User: The target is the BH0679 protein from Halalkalibacterium halodurans, or possibly one domain of it. Where does my 72-residue minibinder sit on it?

Target: MGVTYQVEMNAAIETVFRYVSEEDLMREWQCGFMENIYFHKLEGMKRKGATFVQRIHNGRKVEEYAGEIIAFHRPSFYGVRLESDYLTMEIFYRLIETEAGGTIVHFECIPTFNNWYTKAIRPFLHQSLRTMGRKQLEALKACLEQQWQGMPLESRV

Starting binder: NEDRKDREELMRLLRKLFYLMDKWFALADKLEEGDDDEDEDELEDLERAIFDVLDELDDLMKEIRRRARRSR

Predicted complex (target, then binder):
Amino acid sequence: MGVTYQVEMNAAIETVFRYVSEEDLMREWQCGFMENIYFHKLEGMKRKGATFVQRIHNGRKVEEYAGEIIAFHRPSFYGVRLESDYLTMEIFYRLIETEAGGTIVHFECIPTFNNWYTKAIRPFLHQSLRTMGRKQLEALKACLEQQWQGMPLESRV
Amino acid sequence: NEDRKDREELMRLLRKLFYLMDKWFALADKLEEGDDDEDEDELEDLERAIFDVLDELDDLMKEIRRRARRSR
Repeated sequence: MGVTYQVEMNAAIETVFRYVSEEDLMREWQCGFMENIYFHKLEGMKRKGATFVQRIHNGRKVEEYAGEIIAFHRPSFYGVRLESDYLTMEIFYRLIETEAGGTIVHFECIPTFNNWYTKAIRPFLHQSLRTMGRKQLEALKACLEQQWQGMPLESRV
Repeated sequence: NEDRKDREELMRLLRKLFYLMDKWFALADKLEEGDDDEDEDELEDLERAIFDVLDELDDLMKEIRRRARRSR
């Protein structure tokens, strides 16, 4: 029972996968994202089971989420679990390459509400997460497509 | 007496929460019918206010649980 949103981007699937899964690239599009701090060094590759703390600035304070990579299948499937005081979210990015060389991004966010008062506002939280997911994917799309706008096809070499 | 004060504060916060949620949904429905930059800023303000109330609720519930453990 998750919140879903789908958008097509004029970007190669490997590029999109990197932008949703690599911290330096996430910083370019994900509003408020600061860092992921991994509890053990991953020698060159992230994988399922890696745990971290994600730090996000929400305009007033830094919030910290306990995170775990729960799916990592380059270039098409990336998933994380993020836990806060209020809720736990499982977030999945499923990527499909188009015939034109672009990418369809299928976003899914599955919330679990940890307290009775978060259960009481479930309709609001569900709608708010949908809006946030849409805004984030549109920001990712804009970020990736902006990289191509400044490079005319005739001048690419 | 403490139980009564806790119950009154809880009810106050819940009434405020549902009031803000009602306004949020009404404004969100309006935005789907047309775009207005002032309405989008108001929606964000409502979301912020809702999360502020959630923080107050969380604080209250932590305090209630803490007092209950000390009593028993």

Model: Two binder helices cover a largely hydrophobic, helical patch formed by target Trp116, Tyr117, Ile121, Pro123, Phe124 and Leu125. The second helix also reaches target loop residues Arg60, Asp85 and Tyr86. All structures and effects on binding here are computed predictions, not laboratory measurements.

User: What does the binder replacement Arg48Gln do?

Model: The modelled interaction is essentially unchanged. On helix 2, arginine only grazes target Arg60, while glutamine rests against it. Removing a positive charge beside another brings no evident benefit, so the starting sequence remains the working design.

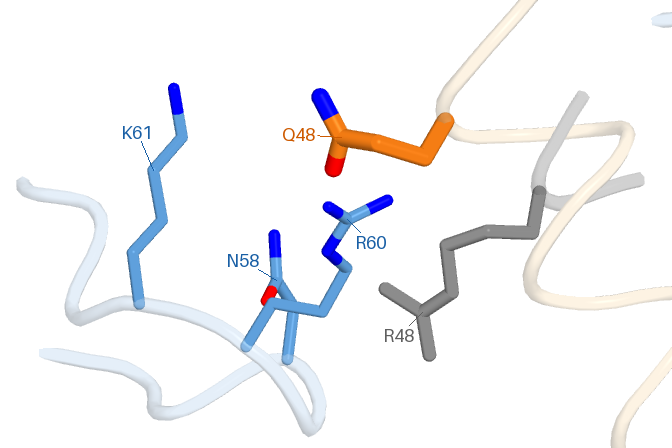
Arg48Gln, with the old side chain gray, the new one orange, and target Asn58, Arg60 and Lys61 blue. Throughout, dashed lines are the polar contacts of just the one model drawn; the text follows the consensus of the predictions, so the two can differ.

User: And Phe51Trp?

Model: This mutant is more likely to bind, by the model, and becomes the working design. The helix 2 phenylalanine meets target Phe124 and Leu125. Tryptophan keeps those partners and adds Arg60 and Ile121, so its larger ring probably covers the patch more fully.

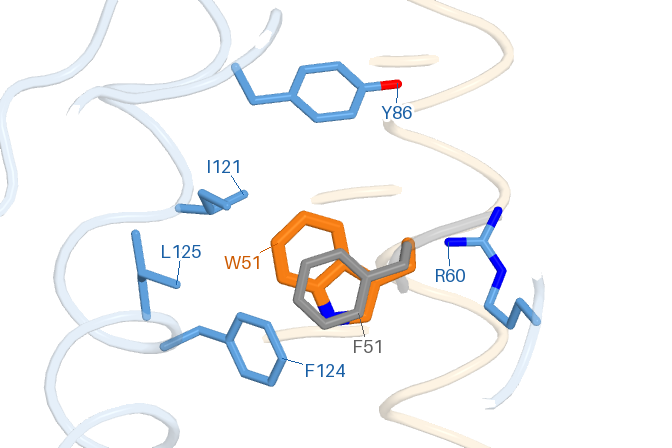
Phe51Trp among target Arg60, Tyr86, Ile121, Phe124 and Leu125.

User: What about Leu14Met/Phe25Leu/Glu47His?

Model: The modelled interaction gets much stronger, and all three replacements carry forward. On helix 1, Met14 keeps leucine's contact with target Trp116, while Leu25 retains target Pro123 but gives up Phe124 and Gln127. On helix 2, His47 lies against target Phe124 as glutamate did. A mostly neutral ring may suit that aromatic neighbour better than a carboxylate, but no replacement can be credited alone.

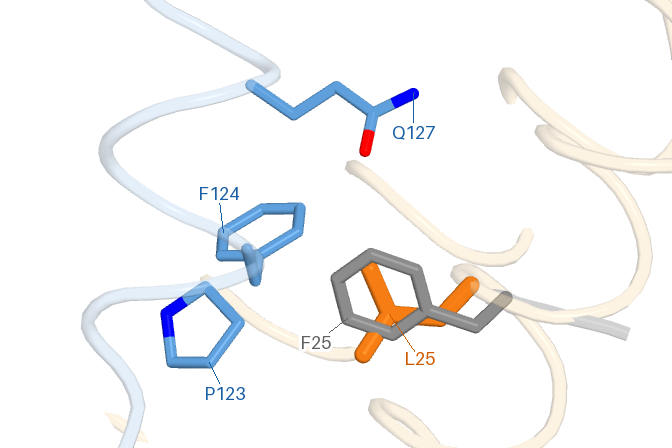
Phe25Leu beside target Pro123, Phe124 and Gln127.

User: How does Arg48Asn/Arg70Glu fare?

Model: By the model, it is about as likely to bind, so the working design stays. Asn48 touches target Arg60 just as arginine now does, and binder position 70 has no lasting target contact with either charge.

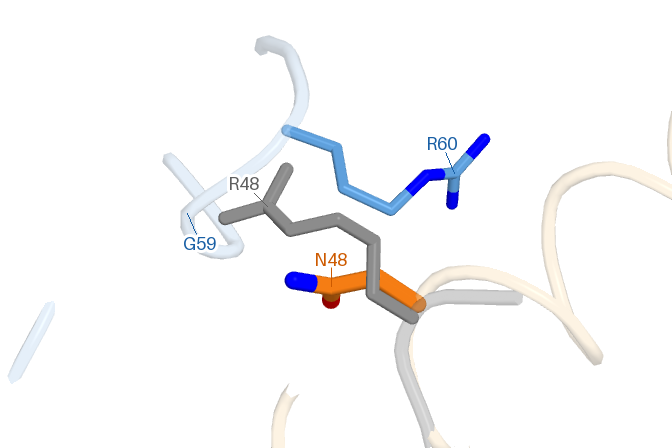
Arg48Asn near target Gly59 and Arg60.

User: What happens with Met21Ile/Glu32Lys/Arg48Val?

Model: The modelled interaction weakens, and the mutant is set aside. Each position keeps its target partners: Ile121 and Phe124 for 21, a glancing Gln127 for 32, and Arg60 for 48. Elsewhere, binder Phe18 shifts from target Ala120 to Ile121, binder Leu25 loses Pro123, and binder Trp51 loses Phe124. Beta-branched isoleucine and valine may alter how the helices sit.

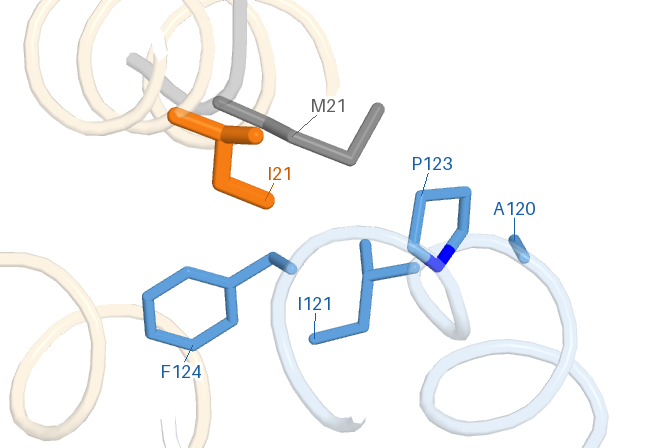
Met21Ile with target Ala120, Ile121, Pro123 and Phe124.

User: And Leu17Met/Lys62Arg?

Model: Binding becomes far less likely, by the model, so neither is kept. Met17 on helix 1 still meets target Ile121, Arg62 on helix 2 preserves the salt bridge to target Asp85, and binder Leu54 gains target Tyr117. These contacts do not explain the drop.

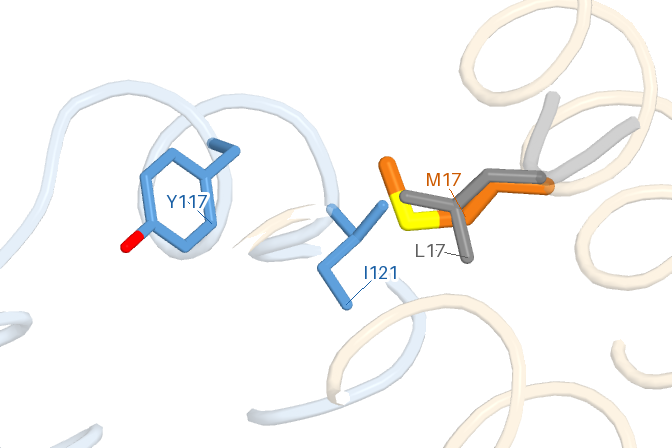
Leu17Met beside target Tyr117 and Ile121.

User: What does Met21Tyr/Ile50Tyr do?

Model: This mutant is far less likely to bind, by the model, and is dropped. In the working design, Met21 and Ile50 both touch target Phe124, and Met21 also meets Ile121. The mutant cannot be placed reliably, so its contacts are unknown. Bulky rings on both helices might crowd the space Phe124 needs.

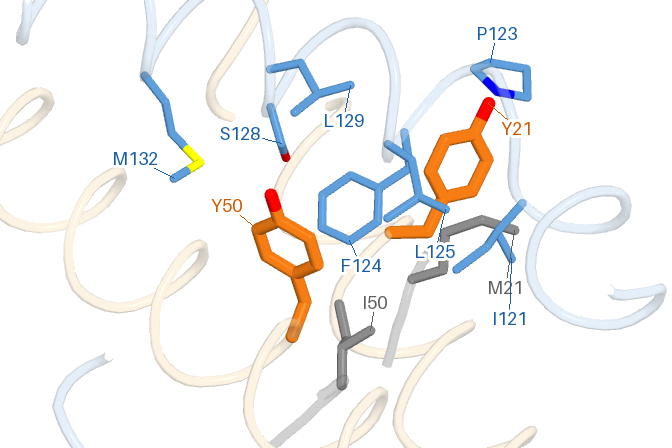
Met21Tyr/Ile50Tyr with target residues including Ile121, Phe124 and Leu125.

User: How about Leu25Met/Arg48Val?

Model: The modelled interaction gets weaker, leaving the working design in place. Met25 extends beyond target Pro123 to Phe124 and Gln127, and Val48 stays against target Arg60, but binder Trp51 loses Phe124. That loss occurs in both Val48 mutants, which casts suspicion on valine without isolating it.

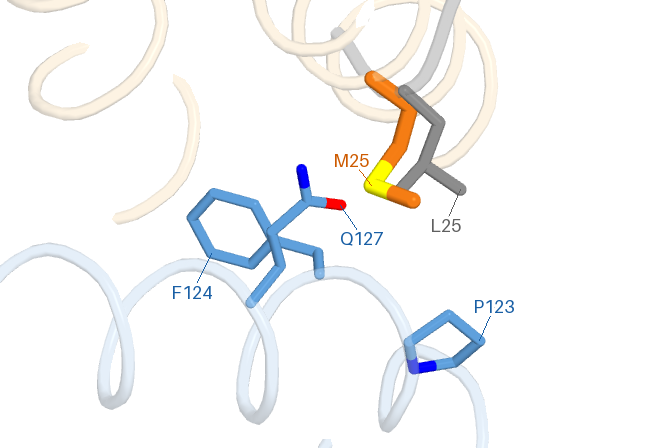
Leu25Met near target Pro123, Phe124 and Gln127.

User: What comes of Asp55Gly?

Model: By the model, binding is less likely, so Asp55 stays. This helix 2 aspartate forms salt bridges with target Arg60 and Lys61 and hydrogen bonds with Tyr86. Glycine keeps none of these, and binder Arg48 also loses Arg60. The missing polar network is the likely cause, though glycine may loosen the helix too.

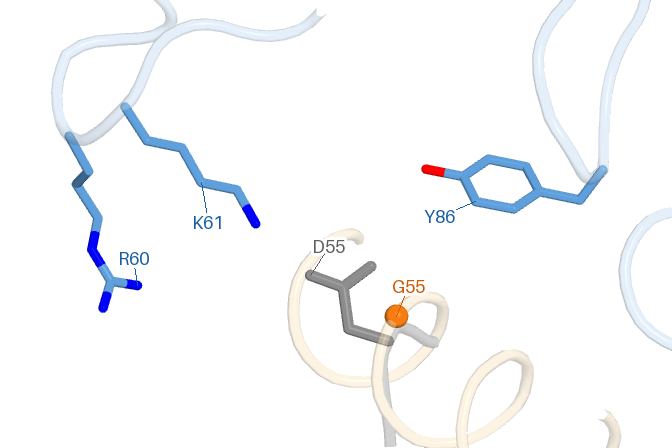
Asp55Gly with target Arg60, Lys61 and Tyr86.

User: And Met61Leu/Lys62Leu?

Model: The modelled interaction gets much weaker, and the pair is discarded. Leu61 still touches target Tyr117, but Leu62 cannot make lysine's salt bridge to target Asp85. Target Tyr117 also loses binder Asp58 and gains binder Leu54. The lost charge pair may contribute, although the Arg62 mutant fares poorly even with it intact.

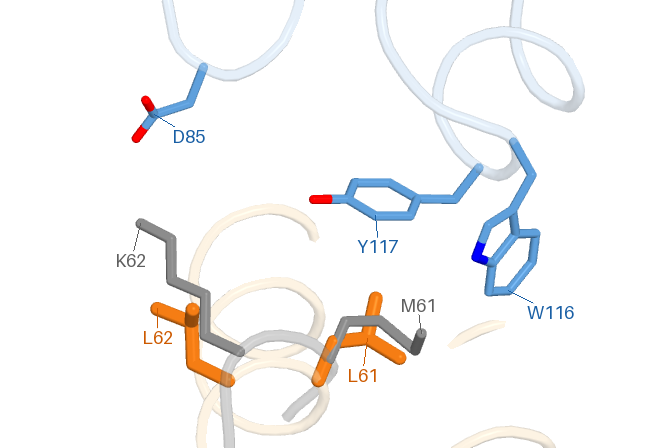
Met61Leu/Lys62Leu beside target Asp85, Trp116 and Tyr117.

User: What about Glu32Leu/Arg48Tyr/Asp52Arg?

Model: It is less likely to bind, by the model, and is not adopted. Leu32 loses a faint contact with target Gln127, Tyr48 meets target Gly59 instead of Arg60, and Arg52 on helix 2 gives up aspartate's salt bridge to Arg60. A new positive charge near that target arginine could be unfavorable.

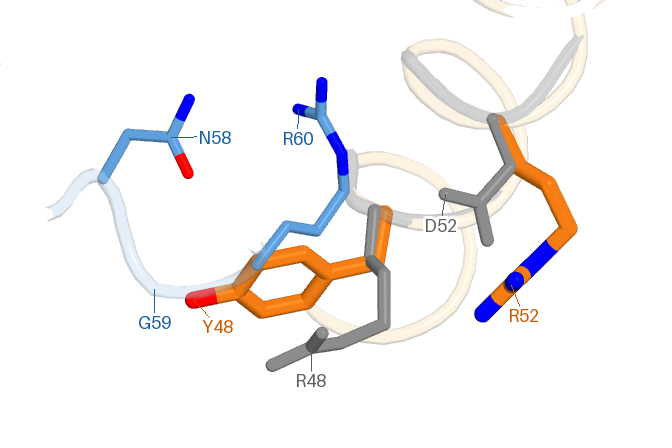
Arg48Tyr/Asp52Arg near target Asn58, Gly59 and Arg60.

User: How does Leu17Ala/Met21Gln do?

Model: The modelled interaction strengthens, making this the working design. The smaller Ala17 only brushes target Ile121. Gln21 keeps methionine's contacts with target Ile121 and Phe124, adds Pro123, and hydrogen bonds to the Phe124 backbone. Binder Met14 and Phe18 gain target Tyr117 and Ile121 respectively, while binder Arg48 loses Arg60. A satisfied amide and a trimmed neighbour may together let helix 1 settle more snugly.

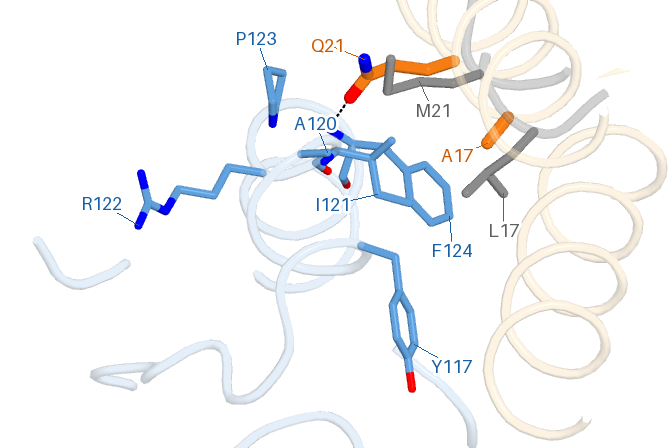
Leu17Ala/Met21Gln with target residues including Tyr117, Ile121, Pro123 and Phe124.

User: And Met14Arg?

Model: The model makes binding far less likely, so Met14 remains. Methionine lies against target Trp116 and Tyr117, whereas arginine keeps only Trp116. Binder Phe18, Trp24 and Asp58 also lose target Ile121, Ser128 and Tyr117 respectively. This aromatic corner seems to prefer a nonpolar partner, with a charged one unsettling both helices.

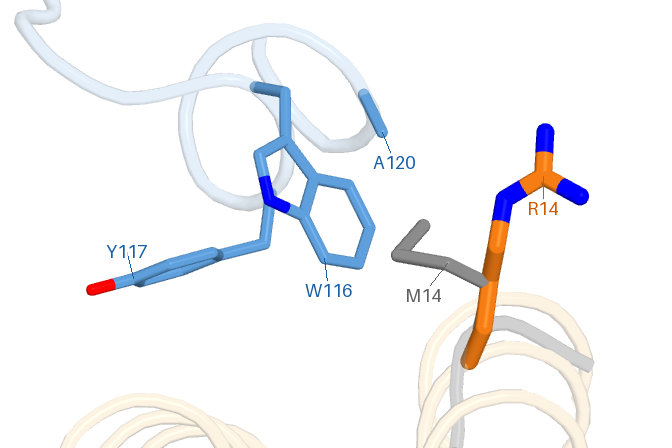
Met14Arg beside target Trp116, Tyr117 and Ala120.

User: What does Glu40Asp change?

Model: The modelled interaction holds about level, and the working design keeps glutamate. Neither acid at this helix 2 position engages the target consistently, which probably explains why shortening it matters little.

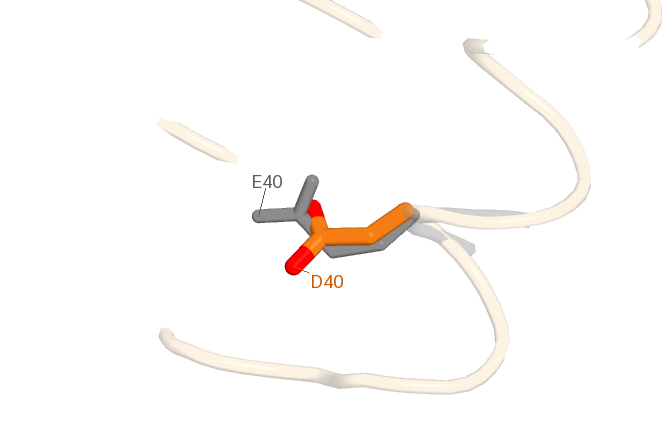
Glu40Asp, with no target residue near enough to draw.

User: How about Leu13Lys/Asp52Asn?

Model: Binding is about equally likely, by the model, and neither replacement is taken up. Position 13 on helix 1 has no stable target contact either way. Asn52 trades the salt bridge to target Arg60 for a light touch, while binder Met14 gains target Ala120. That bridge thus looks dispensable, and its loss alone may not explain the Arg52 mutant.

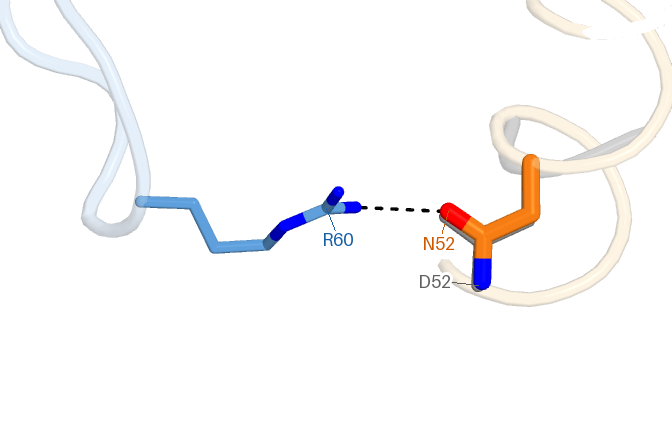
Asp52Asn next to target Arg60.

User: What happens with Gln21Lys/Asp52Ser/Leu54Ile?

Model: The modelled interaction weakens sharply, so the working design stands. Lys21 still touches target Phe124 but loses its backbone hydrogen bond, along with Ile121 and Pro123. Ser52 loses target Arg60, and Ile54 keeps target Ile121 but not Tyr117. Binder Leu25 leaves Pro123, while binder Asp55 loses target Lys61 and nears the like-charged target Glu63. Target Ser128 exchanges binder Trp24 for His47 and a hydrogen bond from Trp51. The interface appears to shift, with no single replacement clearly responsible.

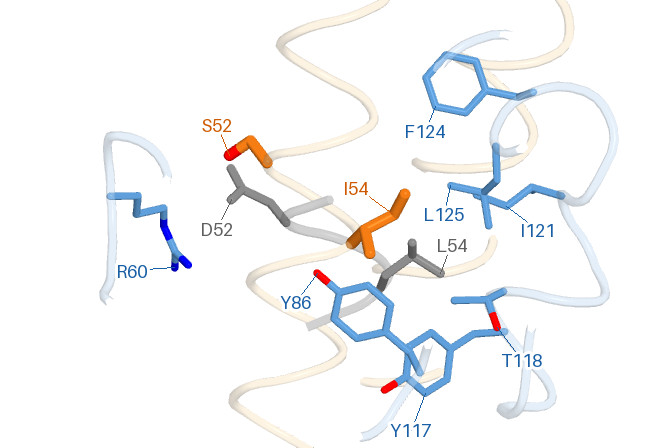
Asp52Ser/Leu54Ile with target residues including Arg60, Tyr86, Tyr117 and Ile121.

User: Which design comes out best overall?

Model: The one carrying Leu14Met/Leu17Ala/Met21Gln/Phe25Leu/Glu47His/Phe51Trp. By the model, it is far more likely to bind than the starting binder, and its interface is confidently predicted.

Final binder: NEDRKDREELMRLMRKAFYLQDKWLALADKLEEGDDDEDEDELEDLHRAIWDVLDELDDLMKEIRRRARRSR

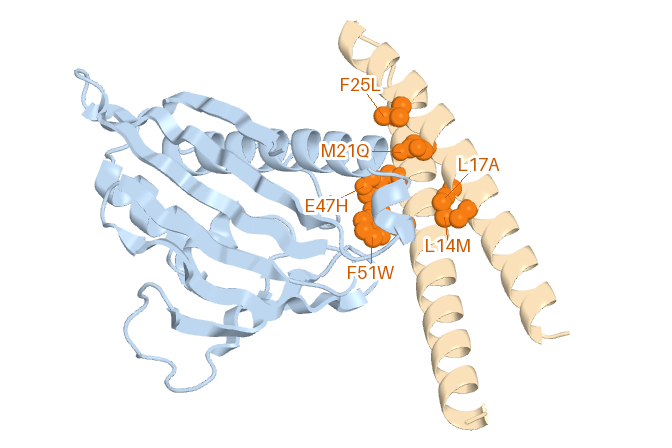
The final complex, with the target pale blue, the binder pale orange, and side chains that differ from the start as orange spheres.

User: So what does this target want from a binder?

Model: The predictions favor close, mostly nonpolar coverage of its helical patch. A large aromatic at binder position 51, against target Tyr86, Phe124 and Leu125, is the only gain isolated by a single replacement. Position 14 suits a hydrophobic chain such as methionine beside target Trp116 and Tyr117. Around target Phe124, the favored arrangement has binder Trp24, His47 and Ile50, plus Gln21 bonding to the backbone, flanked by the smaller Ala17 and Leu25. The replacements in that cluster are supported only in combination.

At the polar edge, the predictions favor an aspartate at binder position 55, facing target Arg60, Lys61 and Tyr86, and more tentatively Lys62 opposite target Asp85. Binder positions 13, 40 and 70 appear tolerant, and 52 accepts asparagine.

They argue against arginine at 14 and glycine at 55. On evidence from combined replacements, they also disfavor paired tyrosines at 21 and 50, lysine or isoleucine at 21, valine at 48, and arginine at 52.